Mutating a minibinder against a COQ10 START domain protein

The target was the coenzyme Q-binding protein COQ10 START domain-containing protein from Pentapetalae.

Target sequence: MSVFVAPSSCKSLLVSGKPWNHKAVVLPPRLQCGFTFSCQTKPKPLMIIAQMANPSTYSSRISTDVPLYELPGATFDQYLEDKPRVFRAIFPDKQRSQQLSEEEWRINMLPIDFLFQTVKPVIDMRVRCKSQGIEYPPEVPNDITKVVELEIIRWELQGLDDVLKPSQFSLGVKGILYPDRRGPRTRLTGTLQINMSFILPAAVSLIPEEVRREVAESVLRRLMENMKSKVNGSLLADYSSFKREKSIR

Starting minibinder sequence: SSPRKKPVKLTIAAFSFFIGIIFKILRSFFNSIGDGDDDEEAEEDLQRLFPKSQSKLESYIKKKLKKQ

All structures and binding effects described here were computed, and none was measured.

Trial 1 introduced I21S+I33M into the starting binder. I21, in the first helix, had touched target F114, while I33, in the following loop, had met target I90, F91, M227, K230 and V231. The pair was predicted to stabilize the complex, and the variant became the parent, the design on which further mutations were made. S21 still touched target F114, and M33 kept target F91, M227 and V231. Flexible methionine may have suited that hydrophobic patch, but neither mutation was tested alone.

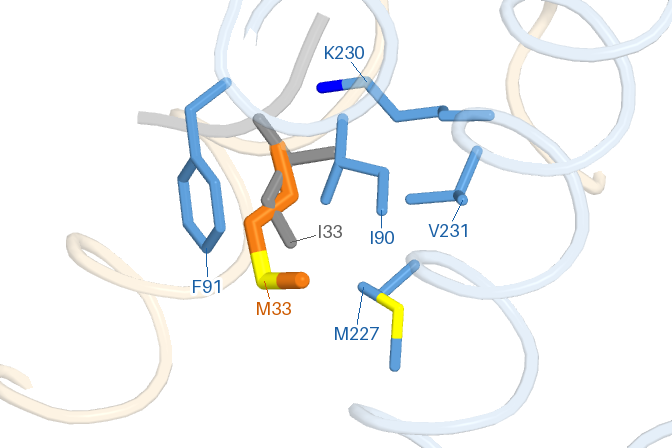
I33M beside target I90, F91, M227, K230 and V231, with the old side chain gray, the new one orange and target residues blue. Here and below, any dashes link polar atoms that lie close in one sampled model; the text follows the consensus of the predictions, so the two can differ.

Trial 2 placed A14V+F23Y in the first helix. A14 had grazed target V204, and F23 had rested against target M196, A216, V219, L220 and L223. The score did not separate variant from parent, so the parent stayed. V14 reached target P201 and V204, whereas Y23 retained only V219 and L223. A gain may have offset a loss, or both may have mattered little.

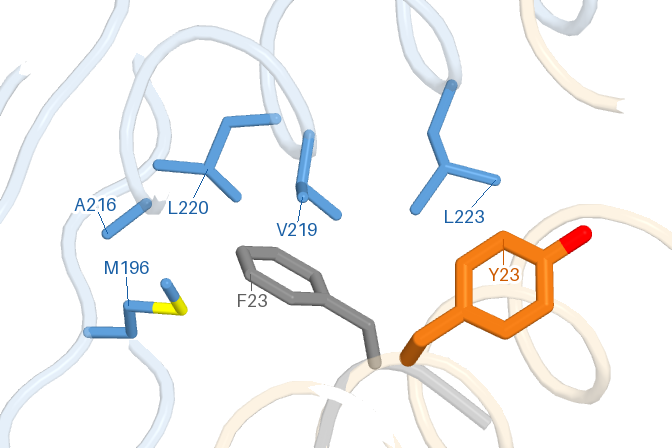
F23Y with target M196, A216, V219, L220 and L223.

Trial 3 combined F30L+N31Q+Q68M. F30 had sat among target I194, L223, M224 and M227, the N31 backbone had hydrogen-bonded to target K230, and terminal Q68 had touched target V211. The set was expected neither to help nor to hurt and was dropped. L30 met target N226 and M227 and took over the bond to K230, while M68 added target P208. The contacts seemed to have been redistributed without net benefit.

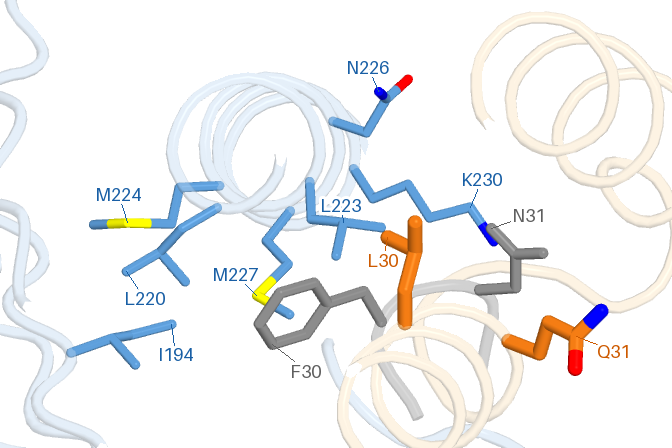
F30L+N31Q near target I194, L223, M224, N226, M227 and K230.

Trial 4 tested S21V+L26I in the first helix, where S21 had contacted target F114 and L26 target L171. The variant was inferior by the score and was discarded. V21 remained on target F114 and I26 moved to target L223, but binder F17 and F18 lost target F116 and L115, respectively. Both new residues branch near the backbone, which may have made them harder to fit into a packed helix.

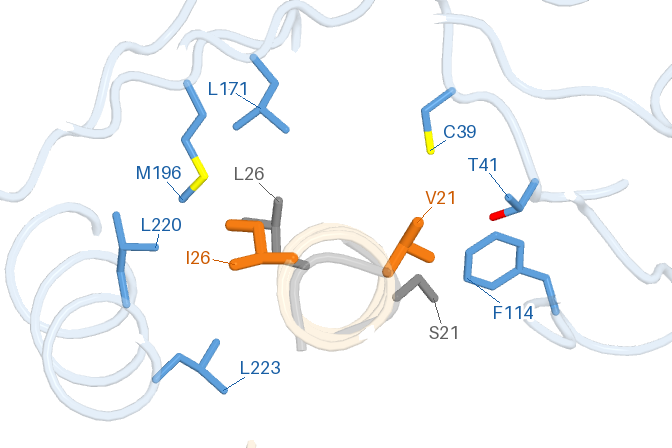
S21V+L26I among target F114, L171, M196 and L223.

Trial 5 made the loop mutation D35N. D35 had touched target P92 and hydrogen-bonded through its backbone to target S234. Predicted stability was about the same, and the parent was retained. N35 preserved both interactions, suggesting that neither needed the negative charge.

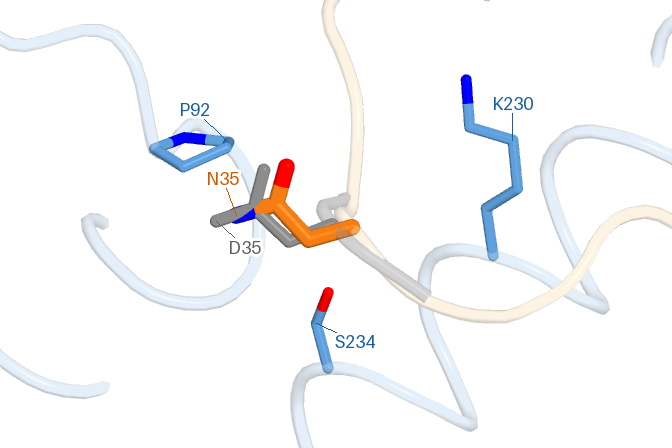
D35N beside target P92, K230 and S234.

Trial 6, I22T, altered a first-helix residue lying against target F114, F169 and F198. It was expected to make little difference and was not kept. T22 lost target F114 but held the other two rings, perhaps because threonine retains a methyl group and a similar branched shape.

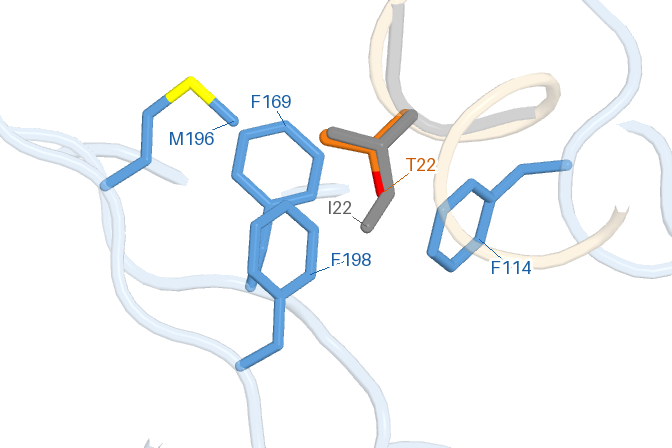
I22T with target F114, F169, M196 and F198.

Trial 7 tried F18L one turn earlier, where the ring had met target L115, L200 and P201. The variant was level by the score, leaving the parent in place. L18 touched only target P201, so the ring's wider reach apparently contributed little.

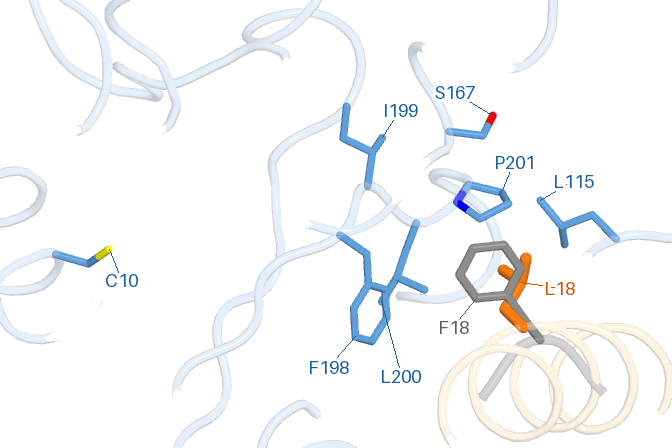
F18L near target L115, F198, L200 and P201.

Trial 8 introduced F23T, removing the ring that had spanned target M196, A216, V219, L220 and L223. This was predicted neither to stabilize nor to destabilize the complex, and F23 stayed. T23 kept only target V219, but binder L26 picked up target L223, possibly compensating for the smaller side chain.

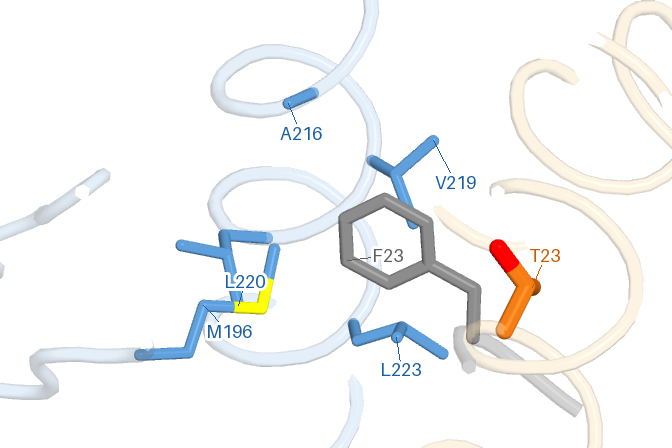
F23T facing target M196, A216, V219, L220 and L223.

Trial 9 put A14F+K24N+S28D along the first helix. A14 had lightly touched target V204, and S28 target M109 and I112. K24 had leaned on target I112 and hydrogen-bonded to the D113 backbone. The combination was expected to hurt greatly and was rejected. The binder could no longer be placed reliably, so no new contacts could be read. Crowding by phenylalanine, a lost hydrogen bond and a charge beside hydrophobic residues were all possible causes.

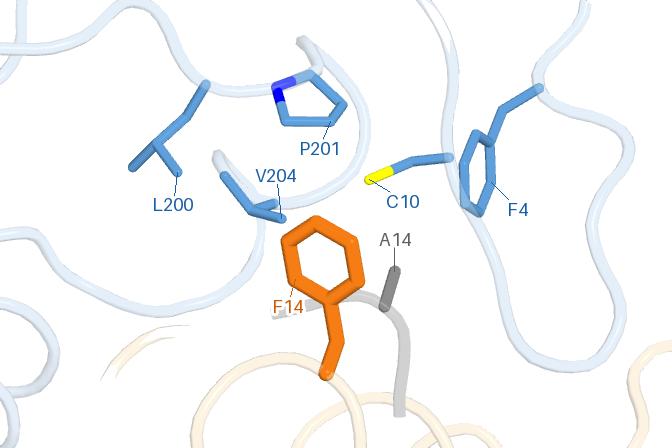
A14F, with the variant laid onto the parent's pose, near target F4, C10, L200, P201 and V204.

Trial 10, I25V, shortened a first-helix side chain surrounded by target I112, F114, W155, L157 and F169. The result was comparable by the score and was not adopted. V25 retained the three aromatic partners, which seemed to provide enough hydrophobic packing.

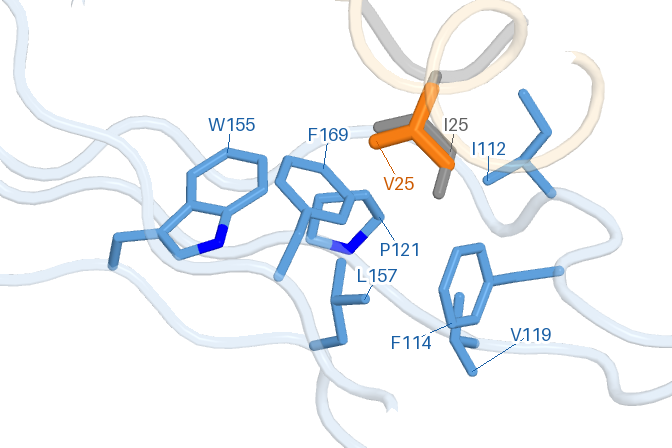
I25V among target I112, F114, W155, L157 and F169.

Trial 11 changed the second helix with R48D+P51D+Q54M. None of the old residues had made consistent contact with the target. The set was predicted to stabilize the complex greatly and gave the new parent. Neither aspartate engaged the target, and M54 only brushed target V215. Elsewhere, binder I22 gained target M196 and binder F29 gained target M125 and I152, while binder G36 lost its hydrogen bonds to the target. These contacts did not explain so large a gain. Replacing proline, which lacks a backbone hydrogen-bond donor, may have improved the helix, but that effect was not isolated.

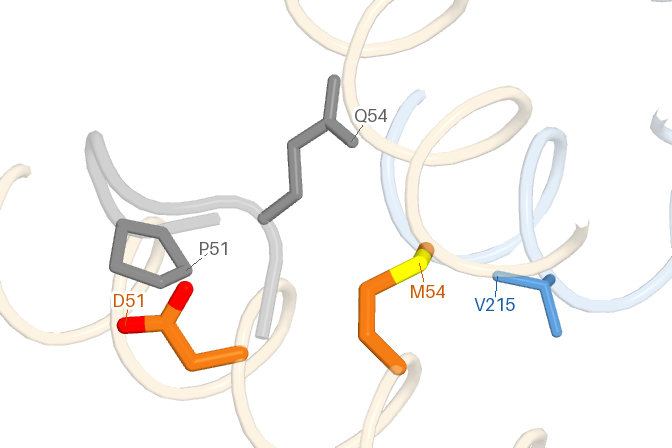
P51D+Q54M and target V215, with the old binder laid onto the new pose.

Trial 12 applied F18V to the ring resting on target L115, L200 and P201. It was expected to be neutral, and the parent stood. V18 traded target L115 for F198 and kept the other two. As with leucine, a smaller hydrophobic residue appeared sufficient.

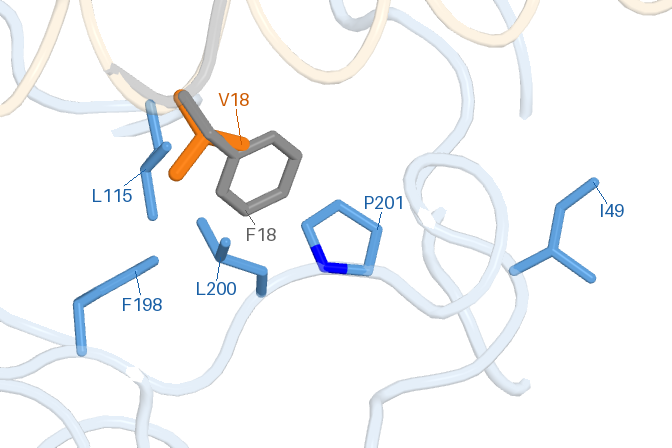
F18V beside target L115, F198, L200 and P201.

Trial 13 combined K24Y+G34D+F50I. K24 had contacted target I112 and the D113 backbone, loop residue G34 had formed a backbone hydrogen bond with target I90, and second-helix F50 had touched target V219. The variant was far inferior by the score and was abandoned. No dependable binding arrangement emerged. The loop may have needed glycine's flexibility, or the lysine's hydrogen bond may have mattered, although K24 was never changed alone.

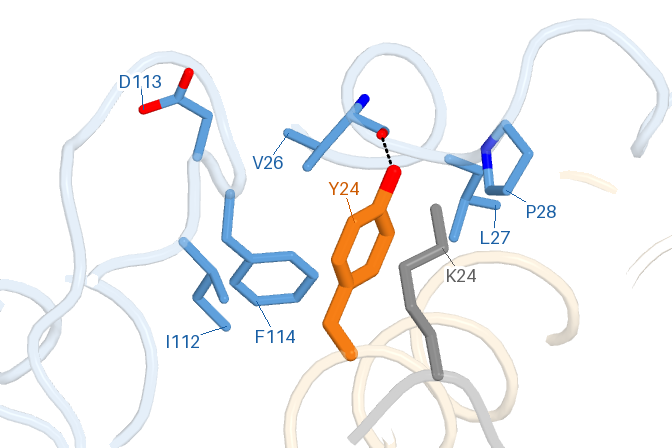
K24Y near target I112, D113 and F114.

Trial 14 made T11A early in the first helix. T11 had hydrogen-bonded to the backbone of target A203 and touched L206. This mutation was predicted to destabilize the complex, so threonine remained. A11 still packed against target L206 and also met I207, but it had no hydroxyl group. The missing hydrogen bond was the likeliest cost.

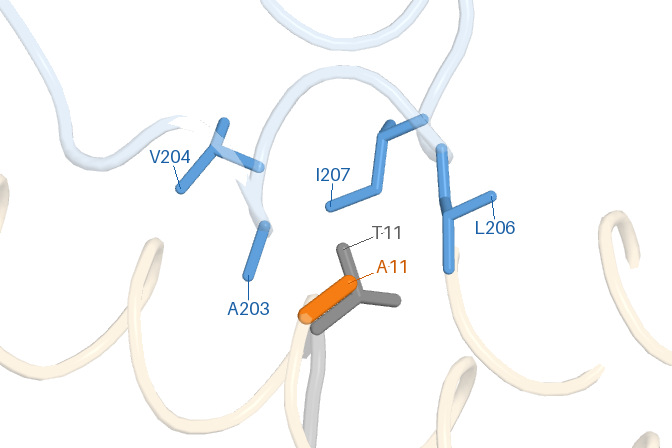
T11A with target A203, V204, L206 and I207, the old binder laid onto the new pose.

Trial 15 introduced F23E+L49K+L57Y. F23 had covered target M196, A216, V219 and L220. In the second helix, L49 had met target V219 and R222, and L57 target I207 and V211. Together these were expected to hurt badly, and none was kept. The binder shifted, leaving E23 against target V219 and L223, Y57 against target V215 and V219, and K49 without a steady partner. Binder K56 also came near the like-charged target R222. Since position 23 had tolerated tyrosine and threonine, charge on this hydrophobic face seemed a likelier cause than loss of the ring.

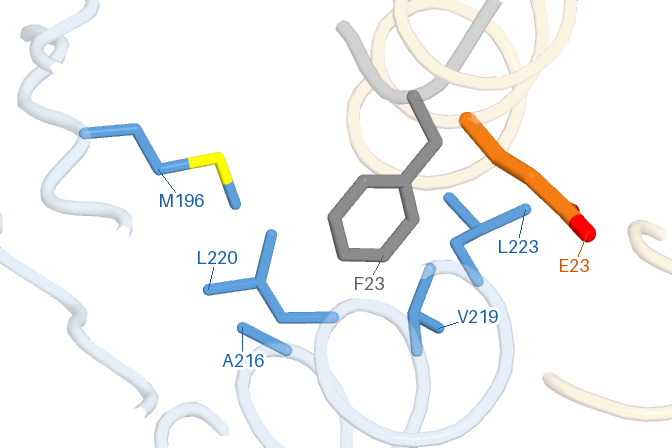
F23E beside target M196, A216, V219, L220 and L223.

Trial 16 tested F15Y in the first helix, where F15 had nestled among target L200, V204, I207, R212 and V215. Predicted stability hardly moved, and the parent was kept. Y15 lost target L200 but hydrogen-bonded to the R212 backbone. The new bond may only have repaid the cost of taking a hydroxyl out of water.

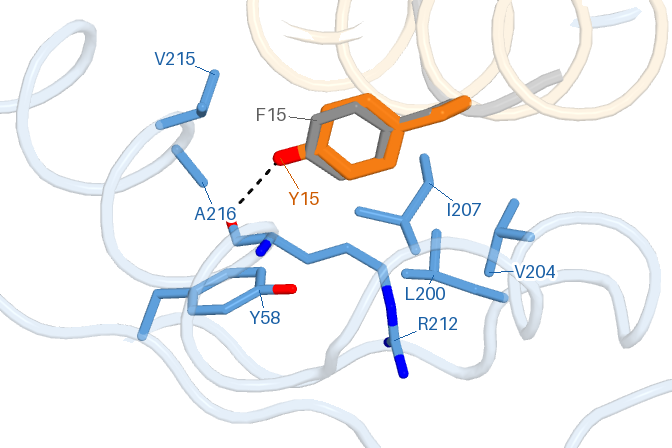
F15Y among target L200, V204, I207, R212 and V215.

Trial 17, R27L, replaced a first-helix arginine that had lain against target L223. The mutation was expected to help and was carried forward. L27 met target F35 instead, while binder L10 gained target M47 and binder F17 gained target K42 and P43. Leucine plausibly offered F35 a better nonpolar surface, helping that stretch of the target settle against the binder.

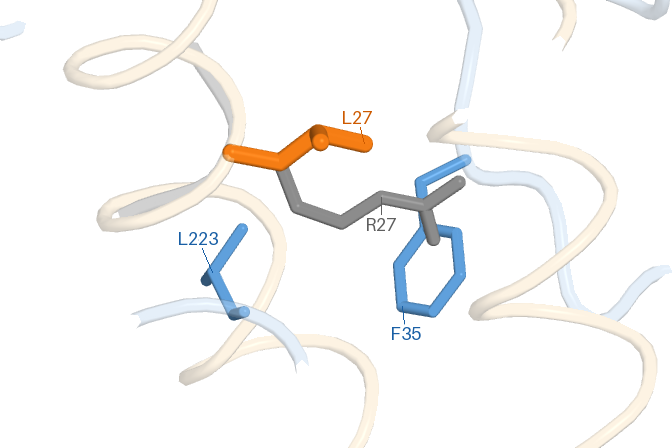
R27L with target F35 and L223, the old binder laid onto the new pose.

The best design carried I21S+R27L+I33M+R48D+P51D+Q54M. It was far superior to the start by the score, and its interface was predicted with confidence.

Final sequence: SSPRKKPVKLTIAAFSFFIGSIFKILLSFFNSMGDGDDDEEAEEDLQDLFDKSMSKLESYIKKKLKKQ

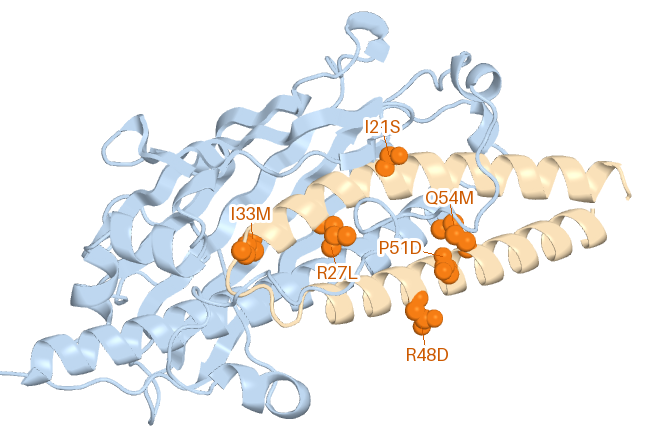
The final complex, with the target pale blue, the binder pale orange and side chains that differ from the start as orange spheres.

Overall, the predictions favored a largely hydrophobic first helix. Binder F15 lay against target V204, I207 and V215, binder I22 and I25 against target F114 and F169, and binder F29 and F30 against target F91 and M227, respectively. Maximum bulk seemed unnecessary, since positions 18, 22, 23 and 25 each accepted a smaller residue. Leucine was preferred to arginine at 27, and threonine to alanine at 11, where it bonded to the target backbone. S21 with M33, and D48 with D51 and M54, were favored as groups. In the second helix, L46, L49 and F50 covered target V219, while D39 and D45 formed salt bridges with target K230 and R222 that no trial tested.

The predictions argued against removing the hydroxyl at binder position 11 or pairing V21 with I26. They also disfavored combinations that put charges at binder positions 23 and 49, or that replaced K24 while adding aspartate at 28 or 34, although other mutations accompanied these and no single culprit was established.